# Fitting a Minibinder to Major Sperm Protein

A tryptophan, the largest of the aromatic residues, sits on a strand of our target, the major sperm protein of Strongyloidea. Around it lies a mixture of charged, polar and nonpolar side chains.

Target sequence: MSKEKKKEPSQAAPPSTTSTPQARDEAYLLNRPGEPEFKMALTPTKVTFQCTAEKKPVWSDVRVTNITKDRHSYKVKCTSADIFRVQPPLGFIKPGETGTIRMWFQNKEIPEGHRHYFAIYHIKCAEGKTVKEIWTKSVKPDGVKRIAAVFEKIPENDKK

Starting minibinder, 64 residues: MSNEEFLENLKSYEFLDDPELKKMAWSSMRFLYEWSDEKERKELIRAVSEKMGISEEEVRKKLQ

That tryptophan is the target's Trp104. None of these binders has been made or assayed, so every structure and binding effect is a prediction. Each mutant carries edits to the binder and is compared with the current lead, the best design so far.

## The binder's helices and the target's strands

What do Asn9Asp in helix 1 and Met24Gln in helix 2 do to the starting design?

Prediction: The mutant ranks lower. It adds a negative charge and makes a nonpolar side chain polar, but neither design can be placed reliably on the target, so contacts offer no explanation.

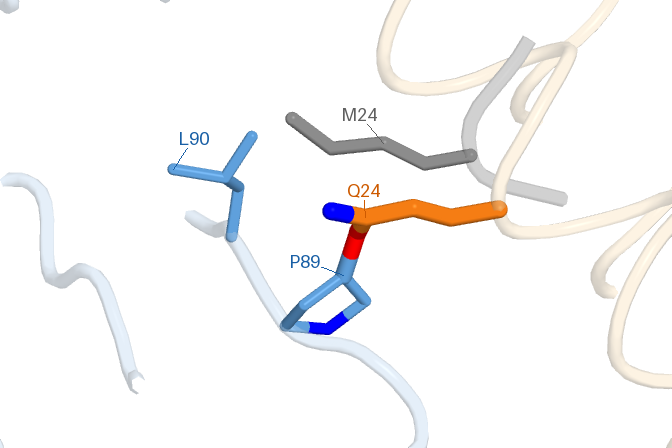
Met24Gln near target Pro89 and Leu90, with the old side chain gray, the new one orange and target residues blue. The close-ups each come from a single predicted structure, whose polar contacts are dashed; a bond that most other predictions lack is treated as absent in the text.

What about Phe6Tyr, in helix 1?

Prediction: This binder is expected to bind more weakly. The ring gains a hydroxyl that can form hydrogen bonds, yet the binder's position remains uncertain.

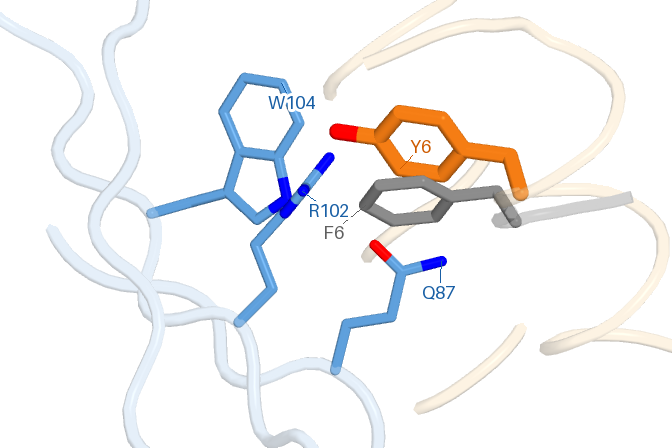
Phe6Tyr with target Gln87, Arg102 and Trp104.

How does Phe31Glu in helix 2 fare?

Prediction: Modelled affinity falls. Trading an aromatic ring for a carboxylate may remove useful nonpolar surface, although there are no dependable contacts to confirm this.

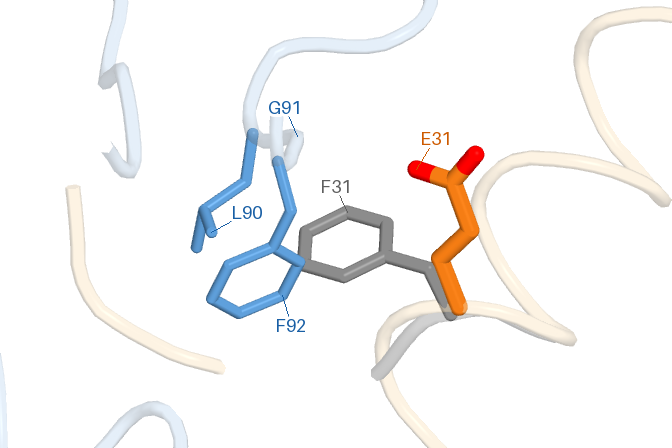
Phe31Glu near target Leu90, Gly91 and Phe92, with the old binder overlaid on the new pose.

Suppose helix 2 takes Leu21Arg instead?

Prediction: It ranks below the starting design. A compact hydrophobic side chain becomes long and charged, and how the binder docks is still unresolved.

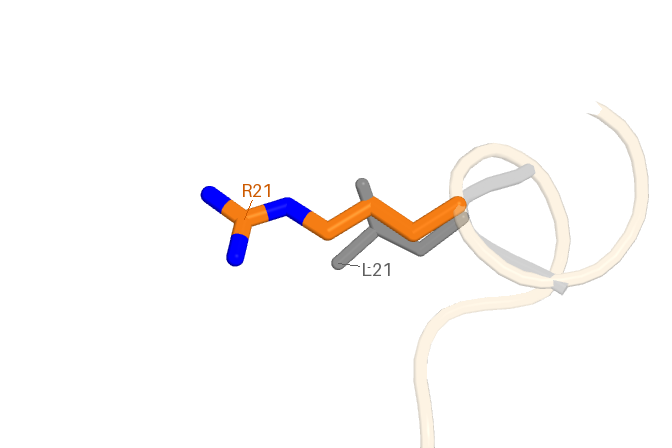
Leu21Arg, with the old binder overlaid on the new pose and no target residue near enough to draw.

What happens with Asn9Leu in helix 1?

Prediction: Weaker binding is expected. Leucine generally suits a helix better than asparagine does, but it brings no settled interface here.

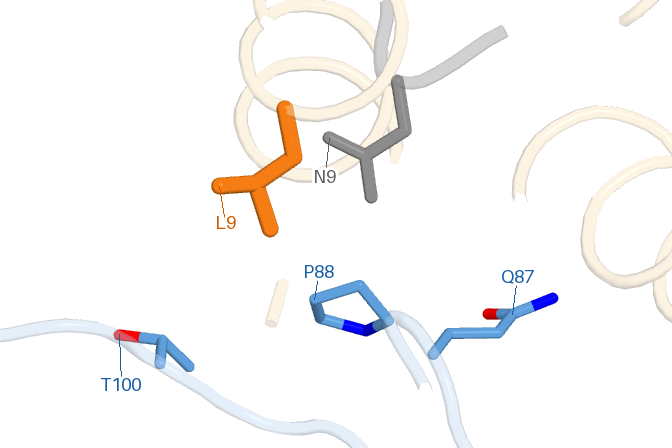
Asn9Leu with target Gln87, Pro88 and Thr100.

How does helix 2 respond to Glu20Asp, Phe31Ile and Trp35Phe together?

Prediction: The ranking is about the same, and the starting design stays the current lead. All three side chains shrink while remaining acidic or nonpolar. A tie between two uncertainly placed binders says little about these positions.

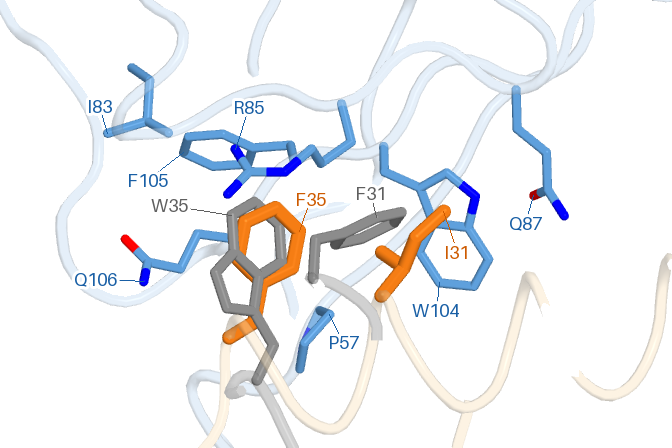
Trp35Phe and Phe31Ile among target residues including Pro57, Arg85, Gln87 and Trp104.

What does Glu40Ile do in helix 3?

Prediction: Computed affinity drops. A charged side chain gives way to a branched, greasy one, with no trustworthy contact before or after to account for the result.

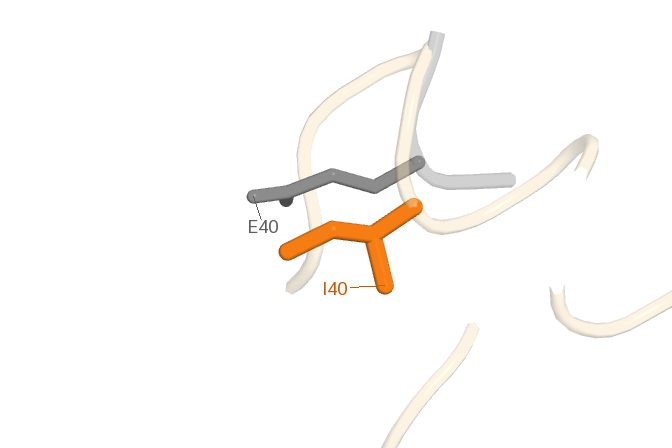
Glu40Ile, with the old binder overlaid on the new pose and no target residue in drawing range.

What follows from pairing Asn9Ala in helix 1 with Tyr13Trp in the loop after it?

Prediction: The pair ranks lower, leaving the starting design in place. One edit removes an amide and the other enlarges a ring. Their effects cannot be separated, and the docking stays uncertain.

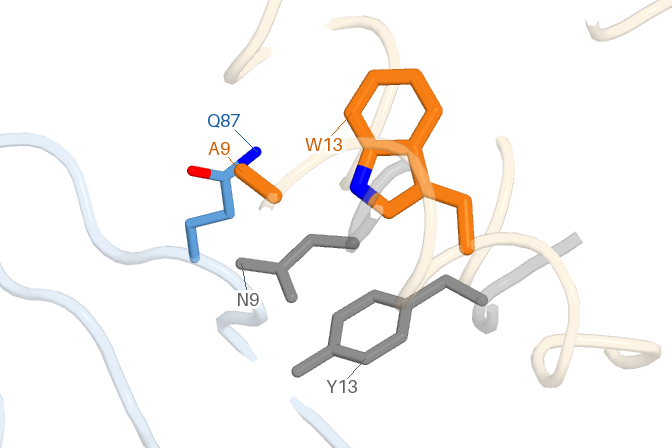
Tyr13Trp and Asn9Ala with target Gln87, the old binder overlaid on the new pose.

What if Phe6Tyr in helix 1 is combined with Ala25Phe in helix 2?

Prediction: This mutant is predicted to bind more tightly and becomes the current lead. The binder now has a credible position, with its Tyr6 resting against target Gln87, while its Phe25 makes no lasting contact with the target.

Because Phe6Tyr alone ranks lower, the gain appears to need Ala25Phe, either by itself or in partnership with the tyrosine. The added ring might help organize the binder's own helices.

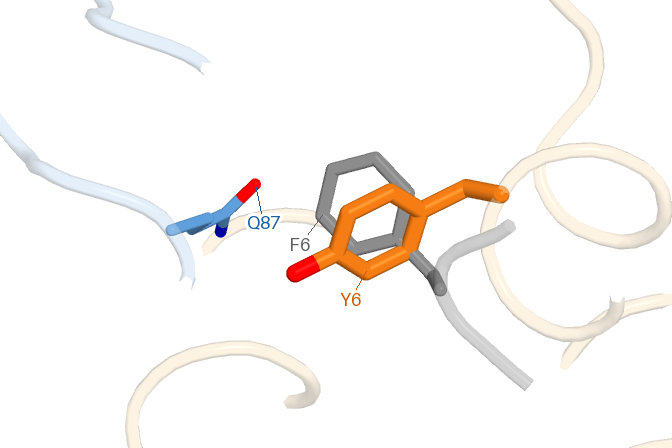
Phe6Tyr beside target Gln87, with the old binder overlaid on the new pose.

## The Leu90 and Val131 patch and the binder's framework

How do Glu20Ala and Leu21Lys, early in helix 2, affect the current lead?

Prediction: Expected affinity falls, and neither edit is kept. In the current lead, binder Glu20 lies against target Val131 and Lys132 and forms a salt bridge with that lysine. Binder Leu21 nestles against target Leu90, Phe92 and Val131.

The mutant no longer docks reliably. Alanine cannot make the salt bridge, and lysine brings a charge to a hydrophobic patch, so either edit could be responsible.

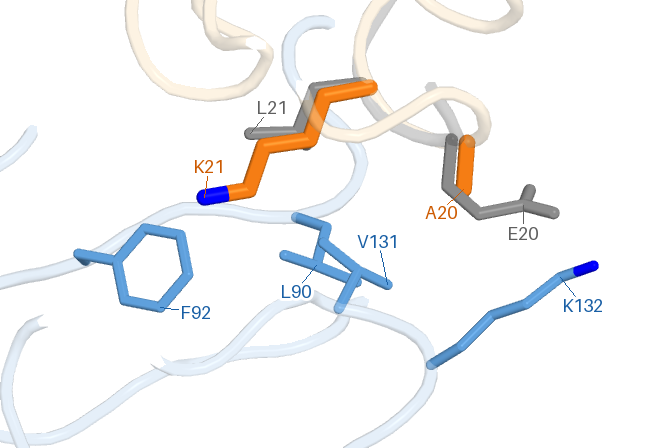
Leu21Lys and Glu20Ala overlaid on the earlier pose, with target Leu90, Phe92, Val131 and Lys132.

What comes of Asn9Ser in helix 1, Leu16Asp in the following loop and Trp26Phe in helix 2?

Prediction: The mutant ranks higher, and all three edits carry forward. Ser9 grazes target Thr100, where Asn9 had no steady partner. Positions 16 and 26 hold no regular target contact before or after.

Elsewhere, binder Met1 gains a backbone hydrogen bond to target Asp61 and settles against Asp61 and Thr100. Better seating of the amino terminus may explain the gain, though no single edit can claim it.

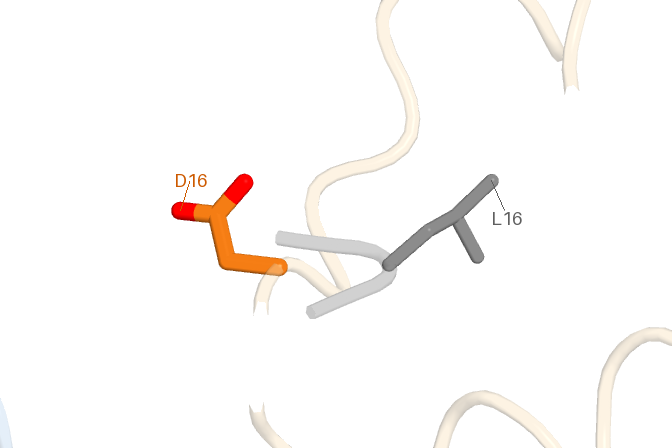
Leu16Asp, with the old binder overlaid on the new pose and no target residue close enough to show.

Does Phe15Val, in the same loop, change anything?

Prediction: Modelled affinity rises, making this the current lead. Neither side chain consistently touches the target, so contacts do not explain the gain. The smaller residue may simply suit the loop better.

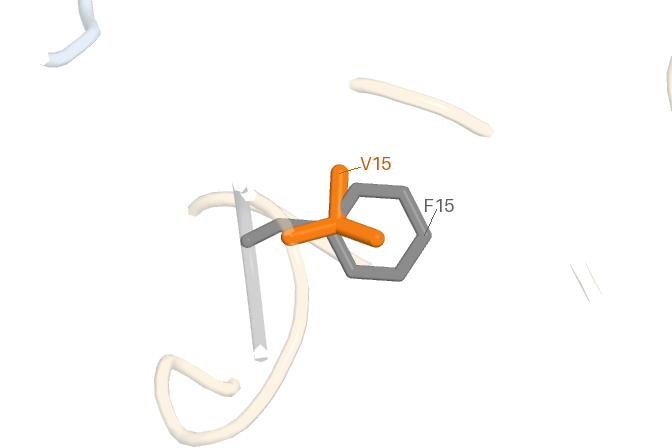
Phe15Val, with no target residue near enough to draw.

And Leu44Ile, in helix 3?

Prediction: Tighter binding is expected, and the edit joins the current lead. Neither isomer engages the target steadily, and binder Ser28 even loses a backbone hydrogen bond to target Gln87. Moving the side chain's branch point could adjust packing within the binder, but the interface gives no clear reason.

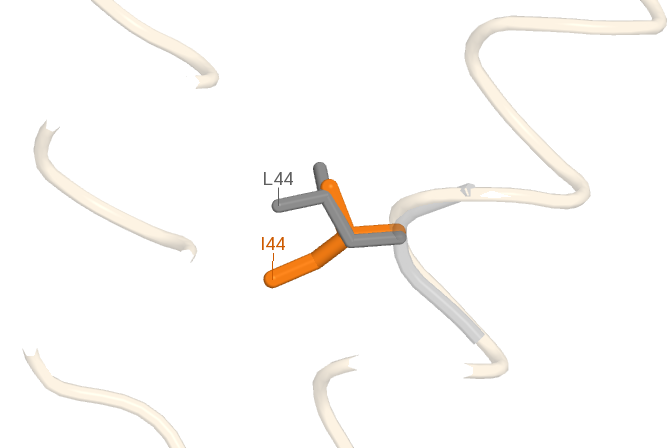
Leu44Ile, with no target residue in drawing range.

What is the effect of Ser9Thr in helix 1 with Leu21Tyr and Ser27Ala in helix 2?

Prediction: The mutant ranks far lower and is set aside. In the current lead, binder Ser9 and Ser27 only brush target Thr100 and Gln87, respectively, whereas Leu21 sits against target Leu90, Phe92 and Val131. After the edits, the binder's placement becomes uncertain.

Tyrosine may be too bulky or polar for that patch. This fits the lower ranks of the arginine and lysine mutants at position 21, although the two serine edits could also contribute.

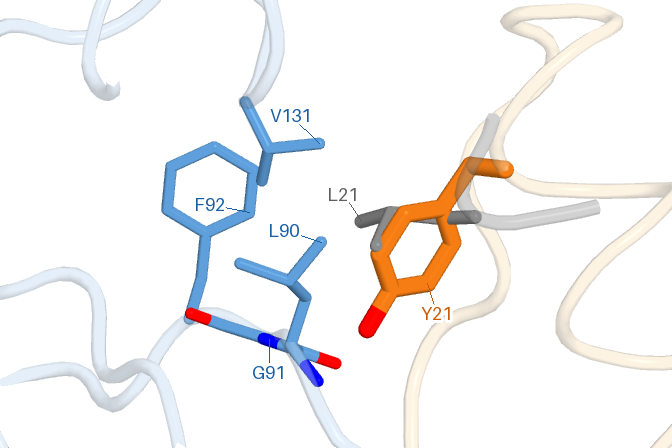
Leu21Tyr overlaid on the earlier pose, with target Leu90, Gly91, Phe92 and Val131.

## The surface around Gln87, Arg102 and Trp104

How does Tyr6Thr in helix 1 compare with the current lead?

Prediction: It is expected to bind far more weakly. Binder Tyr6 hydrogen-bonds to the backbone of target Gln87 and leans on Thr100 and Arg102, while the threonine mutant finds no dependable position. Threonine also has a hydroxyl, but it probably lacks the reach for that bond, and it has no ring to cover the neighboring strand.

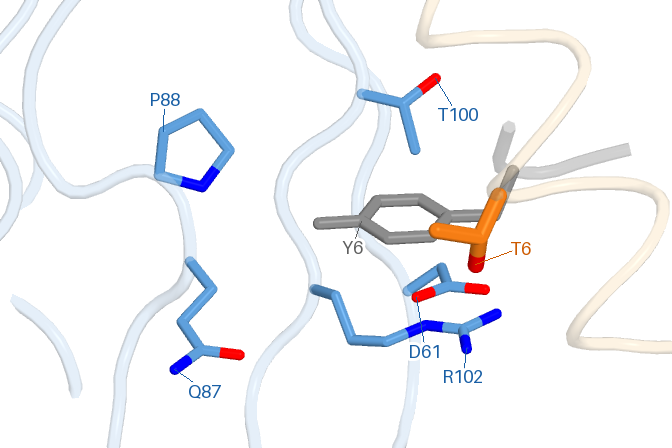
Tyr6Thr overlaid on the earlier pose, with target residues including Gln87, Thr100 and Arg102.

What about Tyr6Phe in helix 1 alongside Phe31Ile and Trp35Phe in helix 2?

Prediction: Computed affinity falls steeply, so the current lead stands. Phe6 lies against target Gln87, Thr100 and Arg102 but cannot make tyrosine's hydrogen bond. Where Phe31 spans target Pro57, Arg85, Gln87 and Trp104, Ile31 reaches only Arg85 and Trp104. Phe35 keeps tryptophan's contact with target Pro57 but loses Lys56.

Binder Met1 also loses its backbone hydrogen bond to target Trp59. New packing between binder Tyr13 and target Leu90, and a restored bond from binder Ser28 to Gln87, apparently do not compensate.

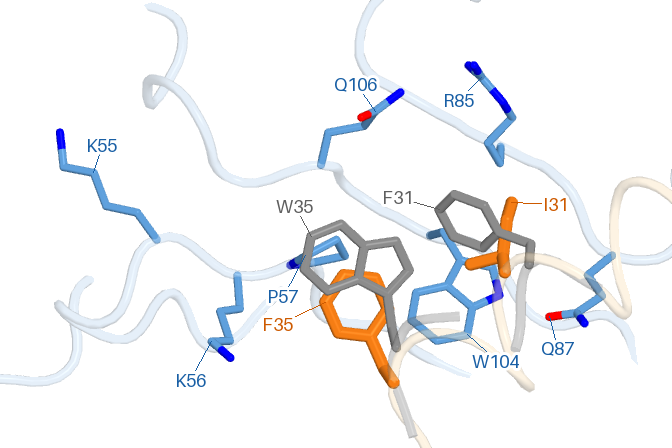
Phe31Ile and Trp35Phe among target residues including Lys56, Pro57, Arg85, Gln87 and Trp104.

What does Phe31Ile do on its own?

Prediction: This single edit ranks far below the current lead. Here isoleucine retains target Gln87 and Trp104 but gives up Pro57 and Arg85. The losses spread: binder Leu32 leaves target Trp104, binder Trp35 leaves target Lys56, and Met1 loses its backbone bond to target Trp59.

A flat ring probably bridges the proline, arginine and tryptophan in a way that a short, branched side chain cannot. The earlier tie involving Phe31Ile arose in a design with no settled interface, where there may have been little to lose.

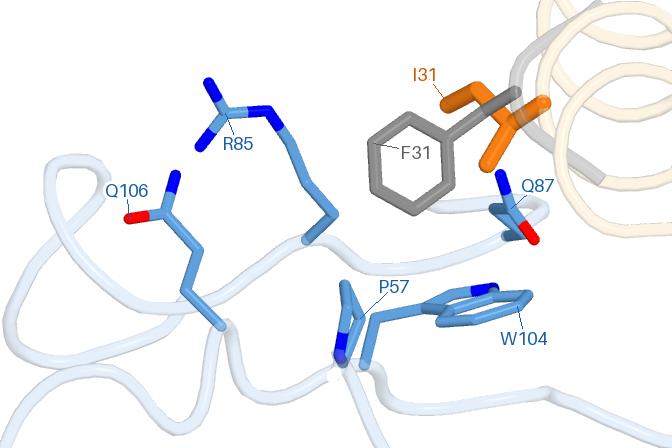
Phe31Ile with target Pro57, Arg85, Gln87, Trp104 and Gln106.

How do Met1Trp at the amino terminus, Tyr6Glu in helix 1 and Asp17Ala in the loop fare together?

Prediction: Much weaker binding is expected, and the current lead is unchanged. Before the edits, Met1 makes backbone hydrogen bonds to target Trp59, Asp61 and Arg102 and rests on Asp61, Arg63 and Thr100. Tyr6 links target Gln87, Thr100 and Arg102, while Asp17 just skims target Thr130.

The mutant cannot be placed with confidence. Losing the ring at position 6 is a plausible cause, given Tyr6Thr, and a bulky tryptophan may also unseat the terminus. The three effects cannot be separated.

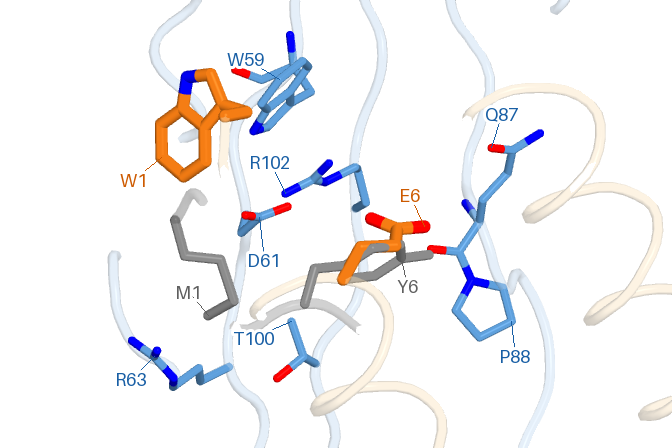
Met1Trp and Tyr6Glu overlaid on the earlier pose, with target residues including Trp59, Asp61, Gln87 and Arg102.

## The whole interface

The best design is the one reached with Leu44Ile, which also carries Phe6Tyr, Asn9Ser, Phe15Val, Leu16Asp, Ala25Phe and Trp26Phe. It ranks far above the start, and its interface is predicted with confidence.

Its sequence: MSNEEYLESLKSYEVDDDPELKKMFFSSMRFLYEWSDEKERKEIIRAVSEKMGISEEEVRKKLQ

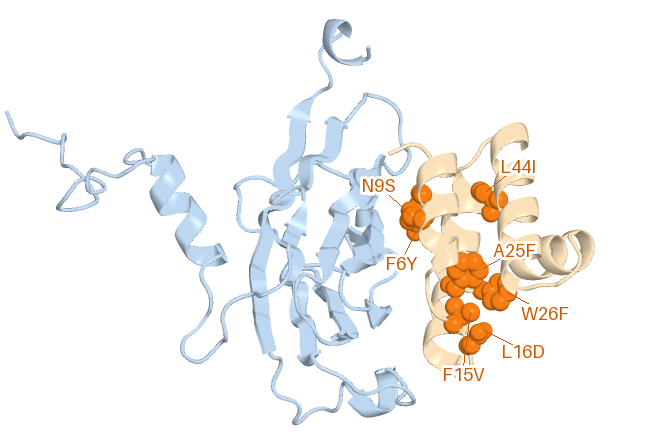
The final complex, with the target pale blue, the binder pale orange and side chains that differ from the start as orange spheres.

The predictions most clearly favor two aromatic residues on the binder: phenylalanine at 31, spanning target Pro57, Arg85, Gln87 and Trp104, and tyrosine at 6, covering target Thr100 and Arg102 while bonding to the Gln87 backbone. That tyrosine is favored only in designs that also carry Phe25. With less direct evidence, they favor a compact hydrophobic residue such as leucine at 21, against target Leu90, Phe92 and Val131.

Around these anchors, binder Met1 fastens to the strands at target Trp59, Asp61 and Arg102, binder Leu32 and Trp35 extend the packing around Phe31, and binder Glu14 forms a salt bridge with target Arg71. The predictions argue against short side chains at 6 and 31, and suggest avoiding charge or extra bulk at 21. With the anchors in place, they favor modest edits away from the contact surface, such as valine at 15 and isoleucine at 44.